# Substitutions in a nanobody against a Pandoraea abasic site processing protein

The starting design was a 120-residue nanobody (VHH), modelled against a patch of helices and loops on an abasic site processing protein from Pandoraea. All structures and outcomes here were predicted by computer, and none was confirmed by experiment.

Target sequence: MDIRIIRARGRADYARALGETDRVDQRFQGDTSKGFNMMPGDLVPLAFRSDSGALNINVAQWGFAPDNDLGKRYGRQPFAQAETASDKPYFSEAWQHHRYLVCACGWTIVIGKGNEREAWHVRPRNGEPVFLLALGAPVYWSAVSGFSVLVASAPGKLAELTPRVPVTLAGEQARFWLDPGLAPRERDILARHTMMGNAFEWARVTQHVLNPKMDGPALLKRAPKLSEFRYGEDADEWWEKPSHSAYPRRR

Starting binder: QVQLVESGGALVQPGGSLRLSCAASGRTISNYDMRWYRQAPGKEREWVAYISAKSSLILYEDSVKGRFTISRDDARNTVYLQMNSLKPEDTAVYYCAARHRESVTGNLYWGQGTQVTVSS

Backbone model:
Amino acid sequence: MDIRIIRARGRADYARALGETDRVDQRFQGDTSKGFNMMPGDLVPLAFRSDSGALNINVAQWGFAPDNDLGKRYGRQPFAQAETASDKPYFSEAWQHHRYLVCACGWTIVIGKGNEREAWHVRPRNGEPVFLLALGAPVYWSAVSGFSVLVASAPGKLAELTPRVPVTLAGEQARFWLDPGLAPRERDILARHTMMGNAFEWARVTQHVLNPKMDGPALLKRAPKLSEFRYGEDADEWWEKPSHSAYPRRR
Amino acid sequence: QVQLVESGGALVQPGGSLRLSCAASGRTISNYDMRWYRQAPGKEREWVAYISAKSSLILYEDSVKGRFTISRDDARNTVYLQMNSLKPEDTAVYYCAARHRESVTGNLYWGQGTQVTVSS
């Protein structure tokens, strides 16, 4: 899976979207090195509860390894499978105790192989922040050293683009993933409560995003024709092609 | 402090229905996340259902999904559990629990419970 996280907003916007007051933990972190093309290994804004229980939004490295023999053997993992993470020794402690949210405006997914790779920007239709569910290292001194993004089967029409996507929640629902008092069954069920595919829109974007050194808002520019929007009155032909009969994931 | 009082527990036959109420006082519950738990004799208390402030998130334990419905009426400061298609294994004391949506380290505030008995 090759995805790029898009931050594109400030800390106050994410805190408000989580339904929190302006009085989040006041430690200001400067910008990340990127805002529009964040990859595994990069510093990404992560929402978590500090030791005091206050909401904190601070950067953390994308990639988690538990502090044990499995972590030493397999190294940092950028993804955890939502269907199995609770049962895997690699993730089970983090599933129970170290749950986090990636603060995003969307993500770009790279599909295809070789010279036929395409980059697609996925974002909430309503233009609001989206929170990717994450697991990671314990909070230490108001920081998290690393995290993995939860991924699951793509919901609805988004499955026509890609078989696997980040598990996502909208702001007020997302804050419950951070709740340390969340009952075990609530936590398991919430991870299956991902946003529906019709909550998203997506468009093909420039292949410049394939270069990990590229960054900036130009990486989010859609194809120049309005007909490439999935949501307009004018149906985009590539959306209406017989993808259900030719889509290989279904076979 | 919010105070919770459950009511509506009764003896019912299998397949029957029952509606539990959880009346809150001391604080308005509009900013509280609300839960139902149950405890059968000799067993640990288990989570049943969850409703967030403003009803933006509703979750059910798998064994009750499709049969039970949690709801809230913030104007009446009350939470409900509608229980349909009741089974003998639903026999328990049912507890309402609350926590403020901004409180991440606080304990749950518990009601005293109401007995539900499902017996033929």
């Amino acid at each position: 899976m090759d995805i790029r996280i898009i931050r594109a907003r400030g800390r106050a916007d994410y805190a408000r979207a989580l339904g929190e007051t302006d009085r989040v933990d006041q430690r200001f972190q400067g910008d990340t090195s990127k805002g529009f093309n964040m990859m595994p290994g990069d510093l990404v804004p992560l929402a978590f509860r500090s030791d005091s229980g206050a909401l904190n939004i601070n950067v953390a490295q994308w990639g988690f390894a538990p502090d044990n023999d499995l972590g030493k053997r397999y190294g940092r993992q950028p993804f955890a499978q939502a269907e199995t993470a609770s049962d895997k020794p690699y993730f089970s402690e983090a599933w129970q105790h170290h749950r986090y949210l990636v603060c995003a405006c969307g993500w770009t997914i790279v599909i295809g192989k070789g010279n036929e790779r395409e980059a697609w920007h996925v974002r909430p239709r309503n233009g609001e922040p989206v929170f990717l569910l994450a697991l990671g290292a314990p909070v230490y001194w108001s920081a998290v050293s690393g995290f993995s993004v939860l991924v699951a089967s793509a919901p609805g029409k988004l499955a026509e683009l890609t078989p696997r996507v980040p598990v996502t929640l909208a702001g007020e629902q997302a804050r419950f993933w951070l709740d340390p008092g969340l009952a075990p069954r609530e936590r398991d069920i919430l991870a299956r409560h991902t946003m529906m595919g019709n909550a998203f829109e997506w468009a093909r974007v420039t292949q410049h995003v394939l270069n990990p050194k590229m960054d900036g808002p130009a990486l989010l520019k859609r194809a120049p024709k309005l007909s490439e929007f999935r949501y307009g009155e004018d149906a985009d032909e590539w959306w209406e092609k017989p993808s259900h009969s030719a889509y290989p994931r279904r076979r | 402090q919010v105070q919770l009082v459950e009511s509506g527990g009764a003896l019912v036959q299998p397949g029957g229905s029952l509606r539990l109420s959880c009346a809150a006082s001391g604080r308005t519950i509009s900013n509280y996340d609300m839960r139902w738990y149950r405890q059968a004799p000799g067993k640990e208390r288990e989570w049943v259902a969850y409703i967030s402030a403003k009803s933006s998130l509703i979750l059910y334990e798998d064994s009750v999904k499709g049969r039970f419905t949690i709801s809230r009426d913030d104007a009446r400061n009350t939470v409900y559990l509608q229980m349909n298609s009741l089974k003998p294994e639903d026999t328990a004391v049912y507890y309402c629990a609350a926590r403020h949506r901004e409180s991440v380290t606080g304990n749950l505030y518990w009601g005293q419970g109401t007995q539900v008995t499902v017996s033929s």

Numbering is sequential along each chain and follows no antibody scheme.

The nanobody used its framework as well as its CDR loops. In CDR1, D33 formed a salt bridge with target R175, while R35 paired with target D179 and E186. In CDR2, Y50, S52 and L57 gathered around target F176, and L59 rested on target I189. Framework W47 lay against target R185, E186 and I189, with binder E61 and D62 pairing with target R185, and D62 also with target R192. From CDR3, R99 and R101 reached target D179 and E172, respectively.

## R35Q/V104Q

In the presence of R35Q/V104Q, predicted binding appeared greatly diminished compared with the starting design, which remained the reference.

Binder R35 had paired with target D179 and E186, and binder V104 had sat against target R49, G53 and P180. The mutant could not be placed reliably, so its contacts were unknown. Glutamine can hydrogen bond but has no charge to offer an acidic patch, which made R35Q a plausible cause, although this pair could not separate the substitutions.

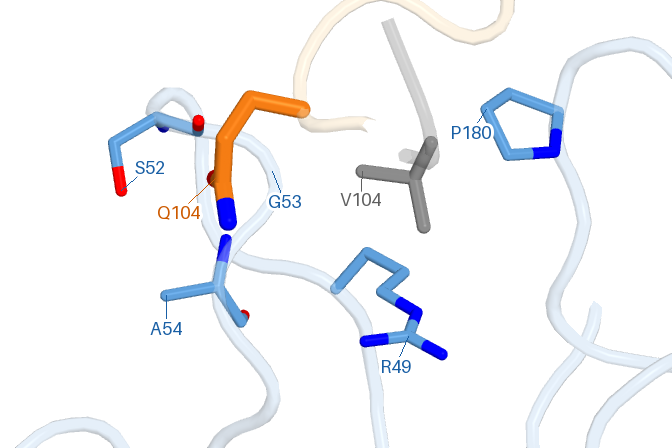
V104Q laid onto the earlier design's pose near target R49, G53 and P180, with the old side chain gray, the new one orange and target residues blue. Throughout, dashed lines are the polar contacts of just the one model drawn; a bond that most other predictions lack is treated as absent in the text.

## R35H

The R35H mutant was set against the reference, and its modelled binding was found to be far inferior.

No dependable pose emerged, and this time position 35 alone was responsible. Histidine is shorter than arginine and mostly uncharged at neutral pH, so it probably could not replace the salt bridges to target D179 and E186. R35 stayed.

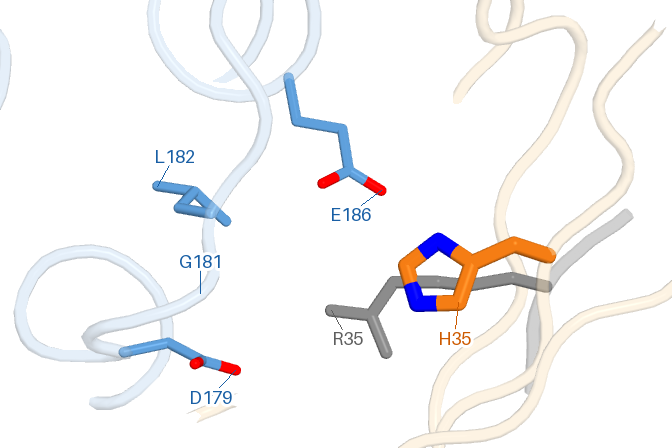
R35H with target D179, G181, L182 and E186.

## D33L/S56N

For D33L/S56N, the predicted call was better binding, and the mutant became the reference.

Binder D33 had paired with target R175 and leaned on F176, whereas L33 only grazed target F176 and D179. Binder N56 kept the backbone hydrogen bond that serine had made with target Q173. Elsewhere, binder R35 gained a hydrogen bond to the backbone of target G181, while binder S52, L57 and R101 lost contacts with target F176, H193 and R175, respectively.

Removing a negative charge near target D179 may have outweighed the lost salt bridge, but neither substitution could be credited separately.

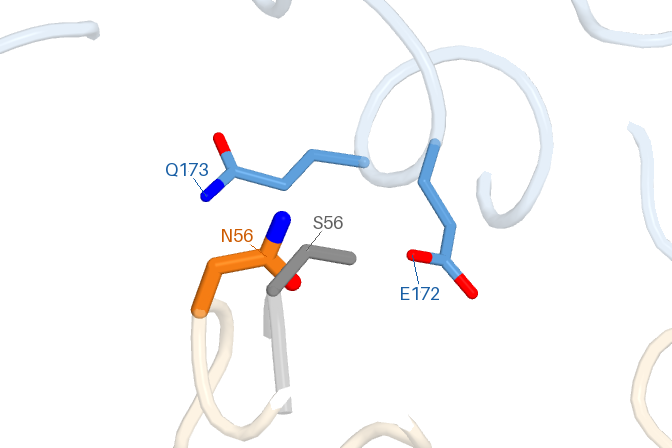
S56N with target E172 and Q173.

## L33N

Bearing L33N, the binder was predicted to bind the target more strongly, and N33 was carried forward.

Leucine's light touch on target F176 and D179 disappeared, and asparagine made no lasting contact of its own. Around it, binder Y50 shifted from target F176 to L182, binder S52 returned to F176, and binder R35 settled against target E186. Binder L57 left target Q173, and binder R99 lost its salt bridge to target D179.

Direct contacts did not explain the gain. One reading that fits aspartate, leucine and asparagine is that a small, neutral, polar residue here let its neighbours sit better.

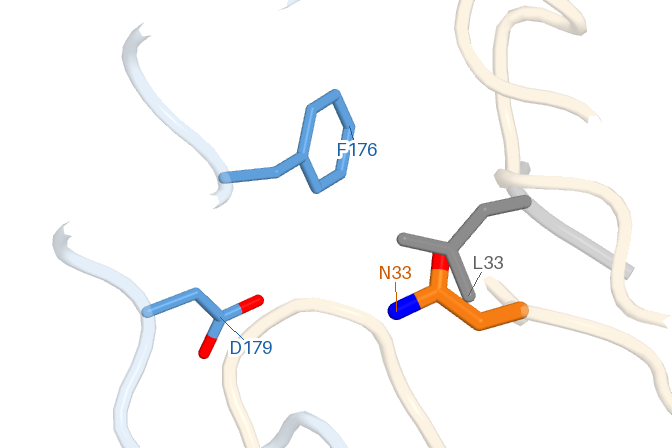
L33N with target F176 and D179.

## R35W

Relative to the reference, R35W was expected to bind far worse, and it was set aside.

Binder R35 had combined a salt bridge to target E186 with a hydrogen bond to the backbone of target G181. With tryptophan, no trustworthy arrangement was found. Its rigid, neutral ring presumably could not reproduce what a flexible, charged side chain had done.

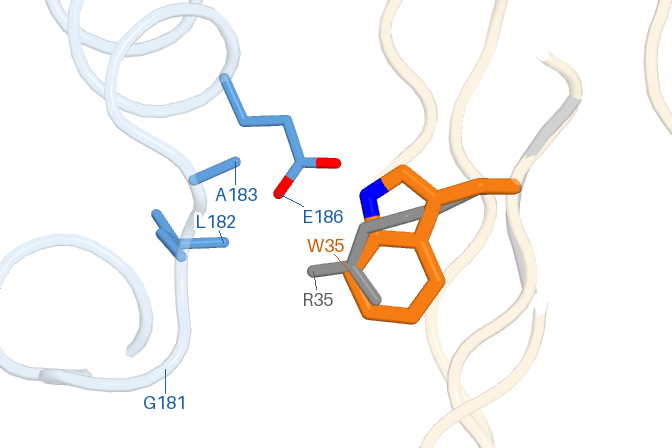
R35W laid onto the earlier design's pose, with target G181, L182, A183 and E186.

## S52F/R101E

The change was S52F/R101E, and the computed effect was a much looser hold on the target.

Binder S52 had fitted against target F176, while binder R101 had sat near the like charge of target R175. Glutamate might seem a natural partner for that arginine, yet the mutant had no convincing pose. Phenylalanine may have been too bulky for the space beside F176, though the effects were not separated. Neither substitution was kept.

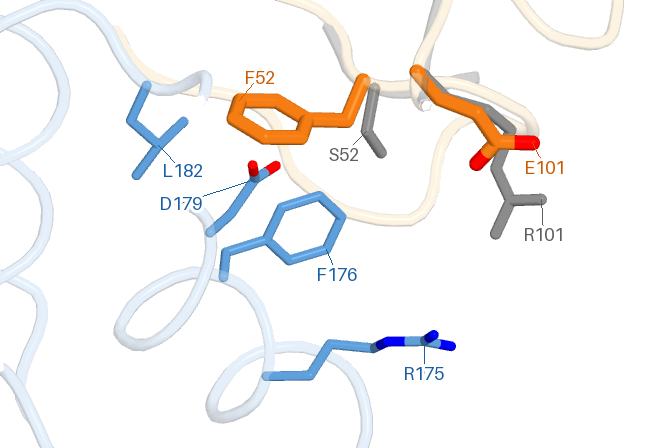
S52F/R101E laid onto the earlier design's pose, with target R175, F176, D179 and L182.

## R35L/R101Y

With R35L/R101Y present, modelled binding appeared sharply diminished, and the reference stood.

The new contacts could not be read reliably. Tyrosine removed the positive charge near target R175, but leucine has no polar group to take over binder R35's bonds to target G181 and E186. Given the single substitutions at position 35, losing that arginine was the likelier cause.

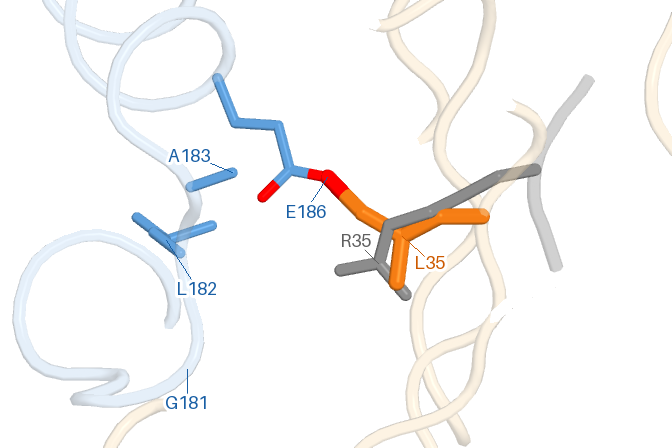
R35L with target G181, L182, A183 and E186.

## S52A/I58Q

Set against the reference, S52A/I58Q proved inferior in predicted binding and was not retained.

Binder A52 still lay against target F176, and binder Q58 made a backbone hydrogen bond with target H193, which isoleucine had only brushed. Binder S55 and L57 gained packing on target F176 and Q173, respectively. However, binder N56 came away from F176, and its hydrogen bond to target E172 gave way to a backbone one. These mixed changes did not clearly explain the decline or assign it to either substitution.

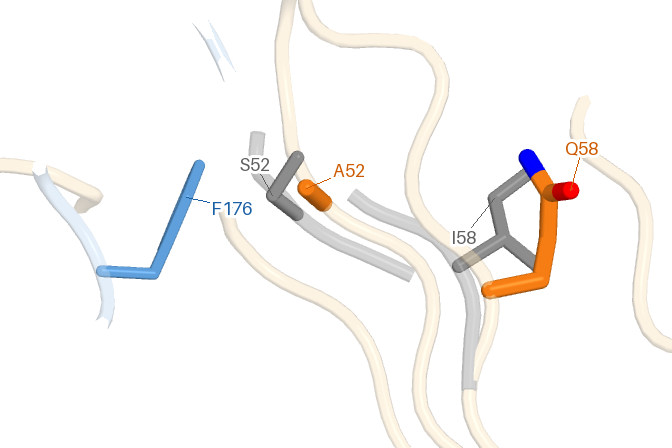
S52A/I58Q with target F176.

## R101P

Relative to the reference, R101P was predicted to bind about the same, so R101 stayed.

Proline made no persistent target contact, and neither position 101 nor binder K54 now held a positive charge close to target R175. Easing that repulsion brought no evident benefit, which suggested that position 101 contributed little in this background.

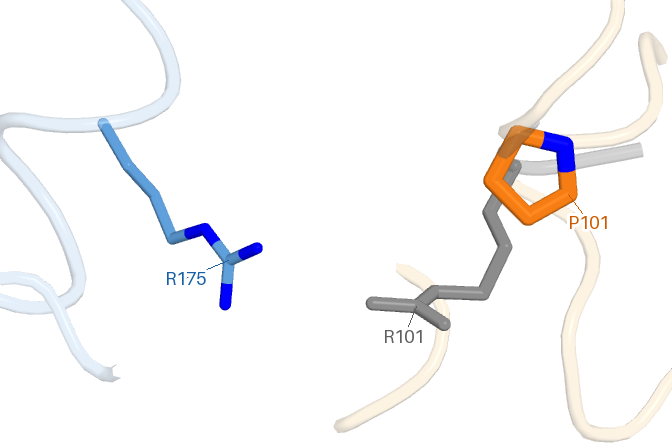
R101P with target R175.

## N56Y/L57I

With N56Y/L57I, the binder's modelled hold on the target was far looser, and the pair was dropped.

Binder N56 had hydrogen bonded to target E172, made a backbone hydrogen bond with Q173 and touched F176. Binder L57 had nestled against target F176 and L190. The mutant found no reliable placement. A large ring at 56 or branching nearer the backbone at 57 could have spoiled the fit around F176.

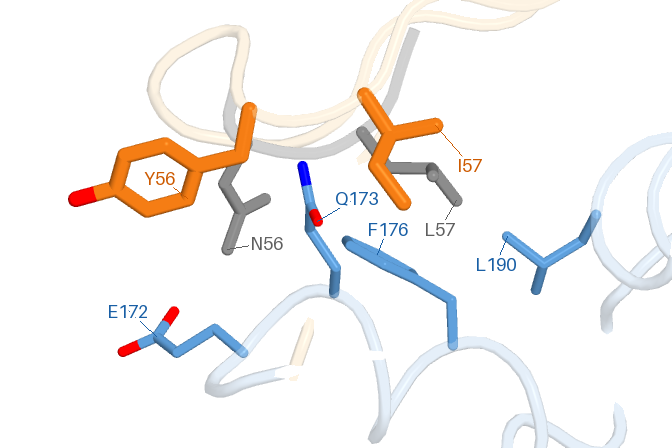
N56Y/L57I with target E172, Q173, F176 and L190.

## N56S/V104T

In the presence of N56S/V104T, predicted binding appeared enhanced, and this mutant became the reference.

Back to its starting serine, binder position 56 exchanged contacts with target E172, Q173 and F176 for a hydrogen bond to target R175. Binder T104, similar in shape to valine but more polar, stayed against target P180. Binder L57 regained target Q173, and binder K54 was no longer close to target R175. A friendlier environment for R175 may have helped, but either substitution could have contributed.

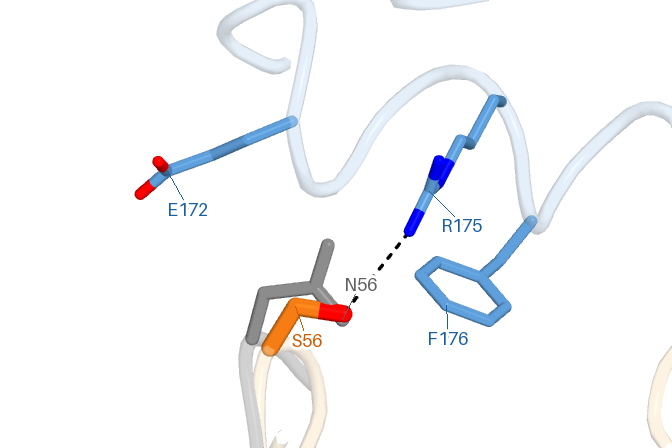
N56S with target E172, R175 and F176.

## I58R

When I58R was compared with the reference, its computed binding was essentially indistinguishable, and I58 was kept.

Arginine, like isoleucine, only skimmed target H193. Tolerance of such different chemistry suggested that this side chain lay at the margin of the interface.

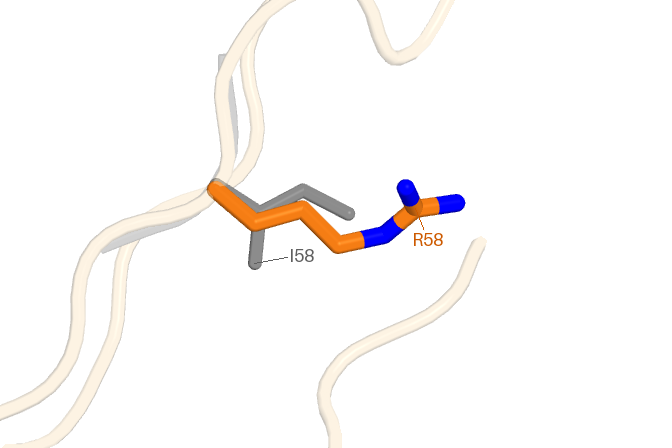
I58R, with no target residue close enough to be drawn.

## R99H

For R99H, the predicted call was worse binding, leaving the reference unchanged.

Binder R99 had lain against target G181 and hydrogen bonded to its backbone, whereas histidine made only glancing contact with target D179 and G181. Binder Y50 also lost target L182, and binder T104 lost target P180. The shorter side chain probably weakened the grip along this whole target loop.

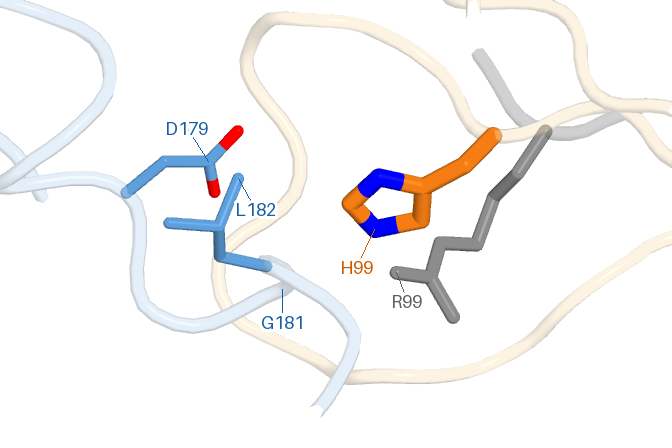
R99H with target D179, G181 and L182.

## R35K/L59Y

Bearing R35K/L59Y, the binder was predicted to bind far less strongly, and neither substitution was adopted.

No credible pose was available to inspect. Lysine preserves charge but lacks the broad guanidinium group that probably let binder R35 engage target G181 and E186 together. Binder L59 had fitted among target E186, I189, L190 and H193, where tyrosine might be crowded. Either could explain the drop, so lysine alone remained untested.

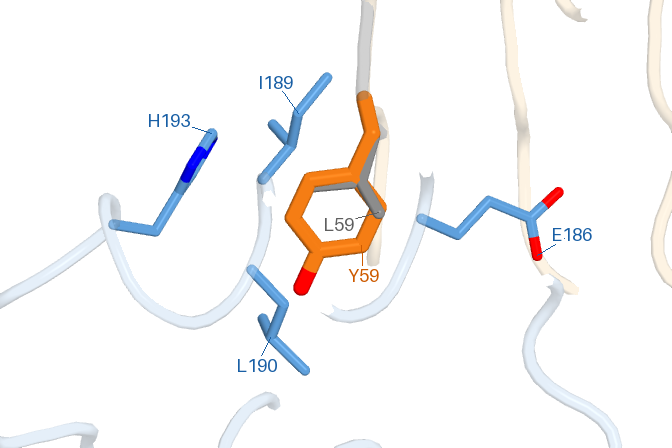
L59Y laid onto the earlier design's pose, with target E186, I189, L190 and H193.

## The final design and what the target wants

The best design overall was the reference reached with N56S/V104T. It differed from the start only by D33N/V104T, yet ranked far higher in predicted binding, with moderate confidence in its modelled interface.

Final binder: QVQLVESGGALVQPGGSLRLSCAASGRTISNYNMRWYRQAPGKEREWVAYISAKSSLILYEDSVKGRFTISRDDARNTVYLQMNSLKPEDTAVYYCAARHRESTTGNLYWGQGTQVTVSS

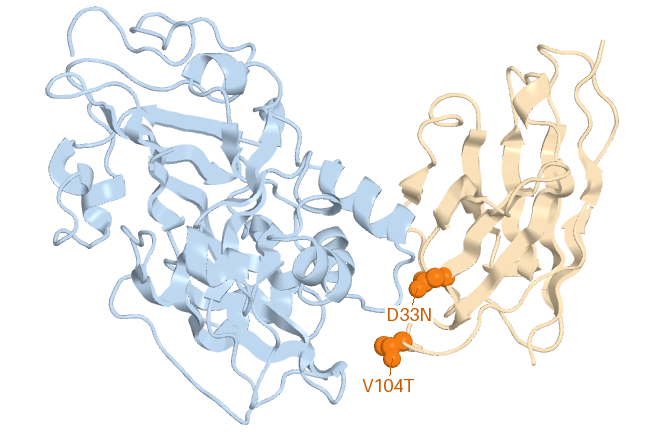
The whole final complex, with the target pale blue, the binder pale orange and the side chains that differ from the start as orange spheres.

The predictions favored arginine at binder position 35, linking target E186 to the G181 backbone, and arginine at 99 to reach the same loop. They preferred neutral asparagine at 33 over leucine or aspartate. The best design also had small serines at 52 and 56 beside target F176 and R175, leucines at 57 and 59 over target F176, I189 and L190, and threonine at 104 against target P180, although evidence for these came only from paired substitutions.

Binder W47 and Y50 supplied aromatic packing around target E186, and acidic E61 and D62 complemented the target's R185/R192 patch, but none was varied. Binder positions 58 and 101 each tolerated a very different residue. The predictions argued most clearly against replacing R35, also against shortening R99, and more tentatively against aromatic bulk at 52, 56 or 59.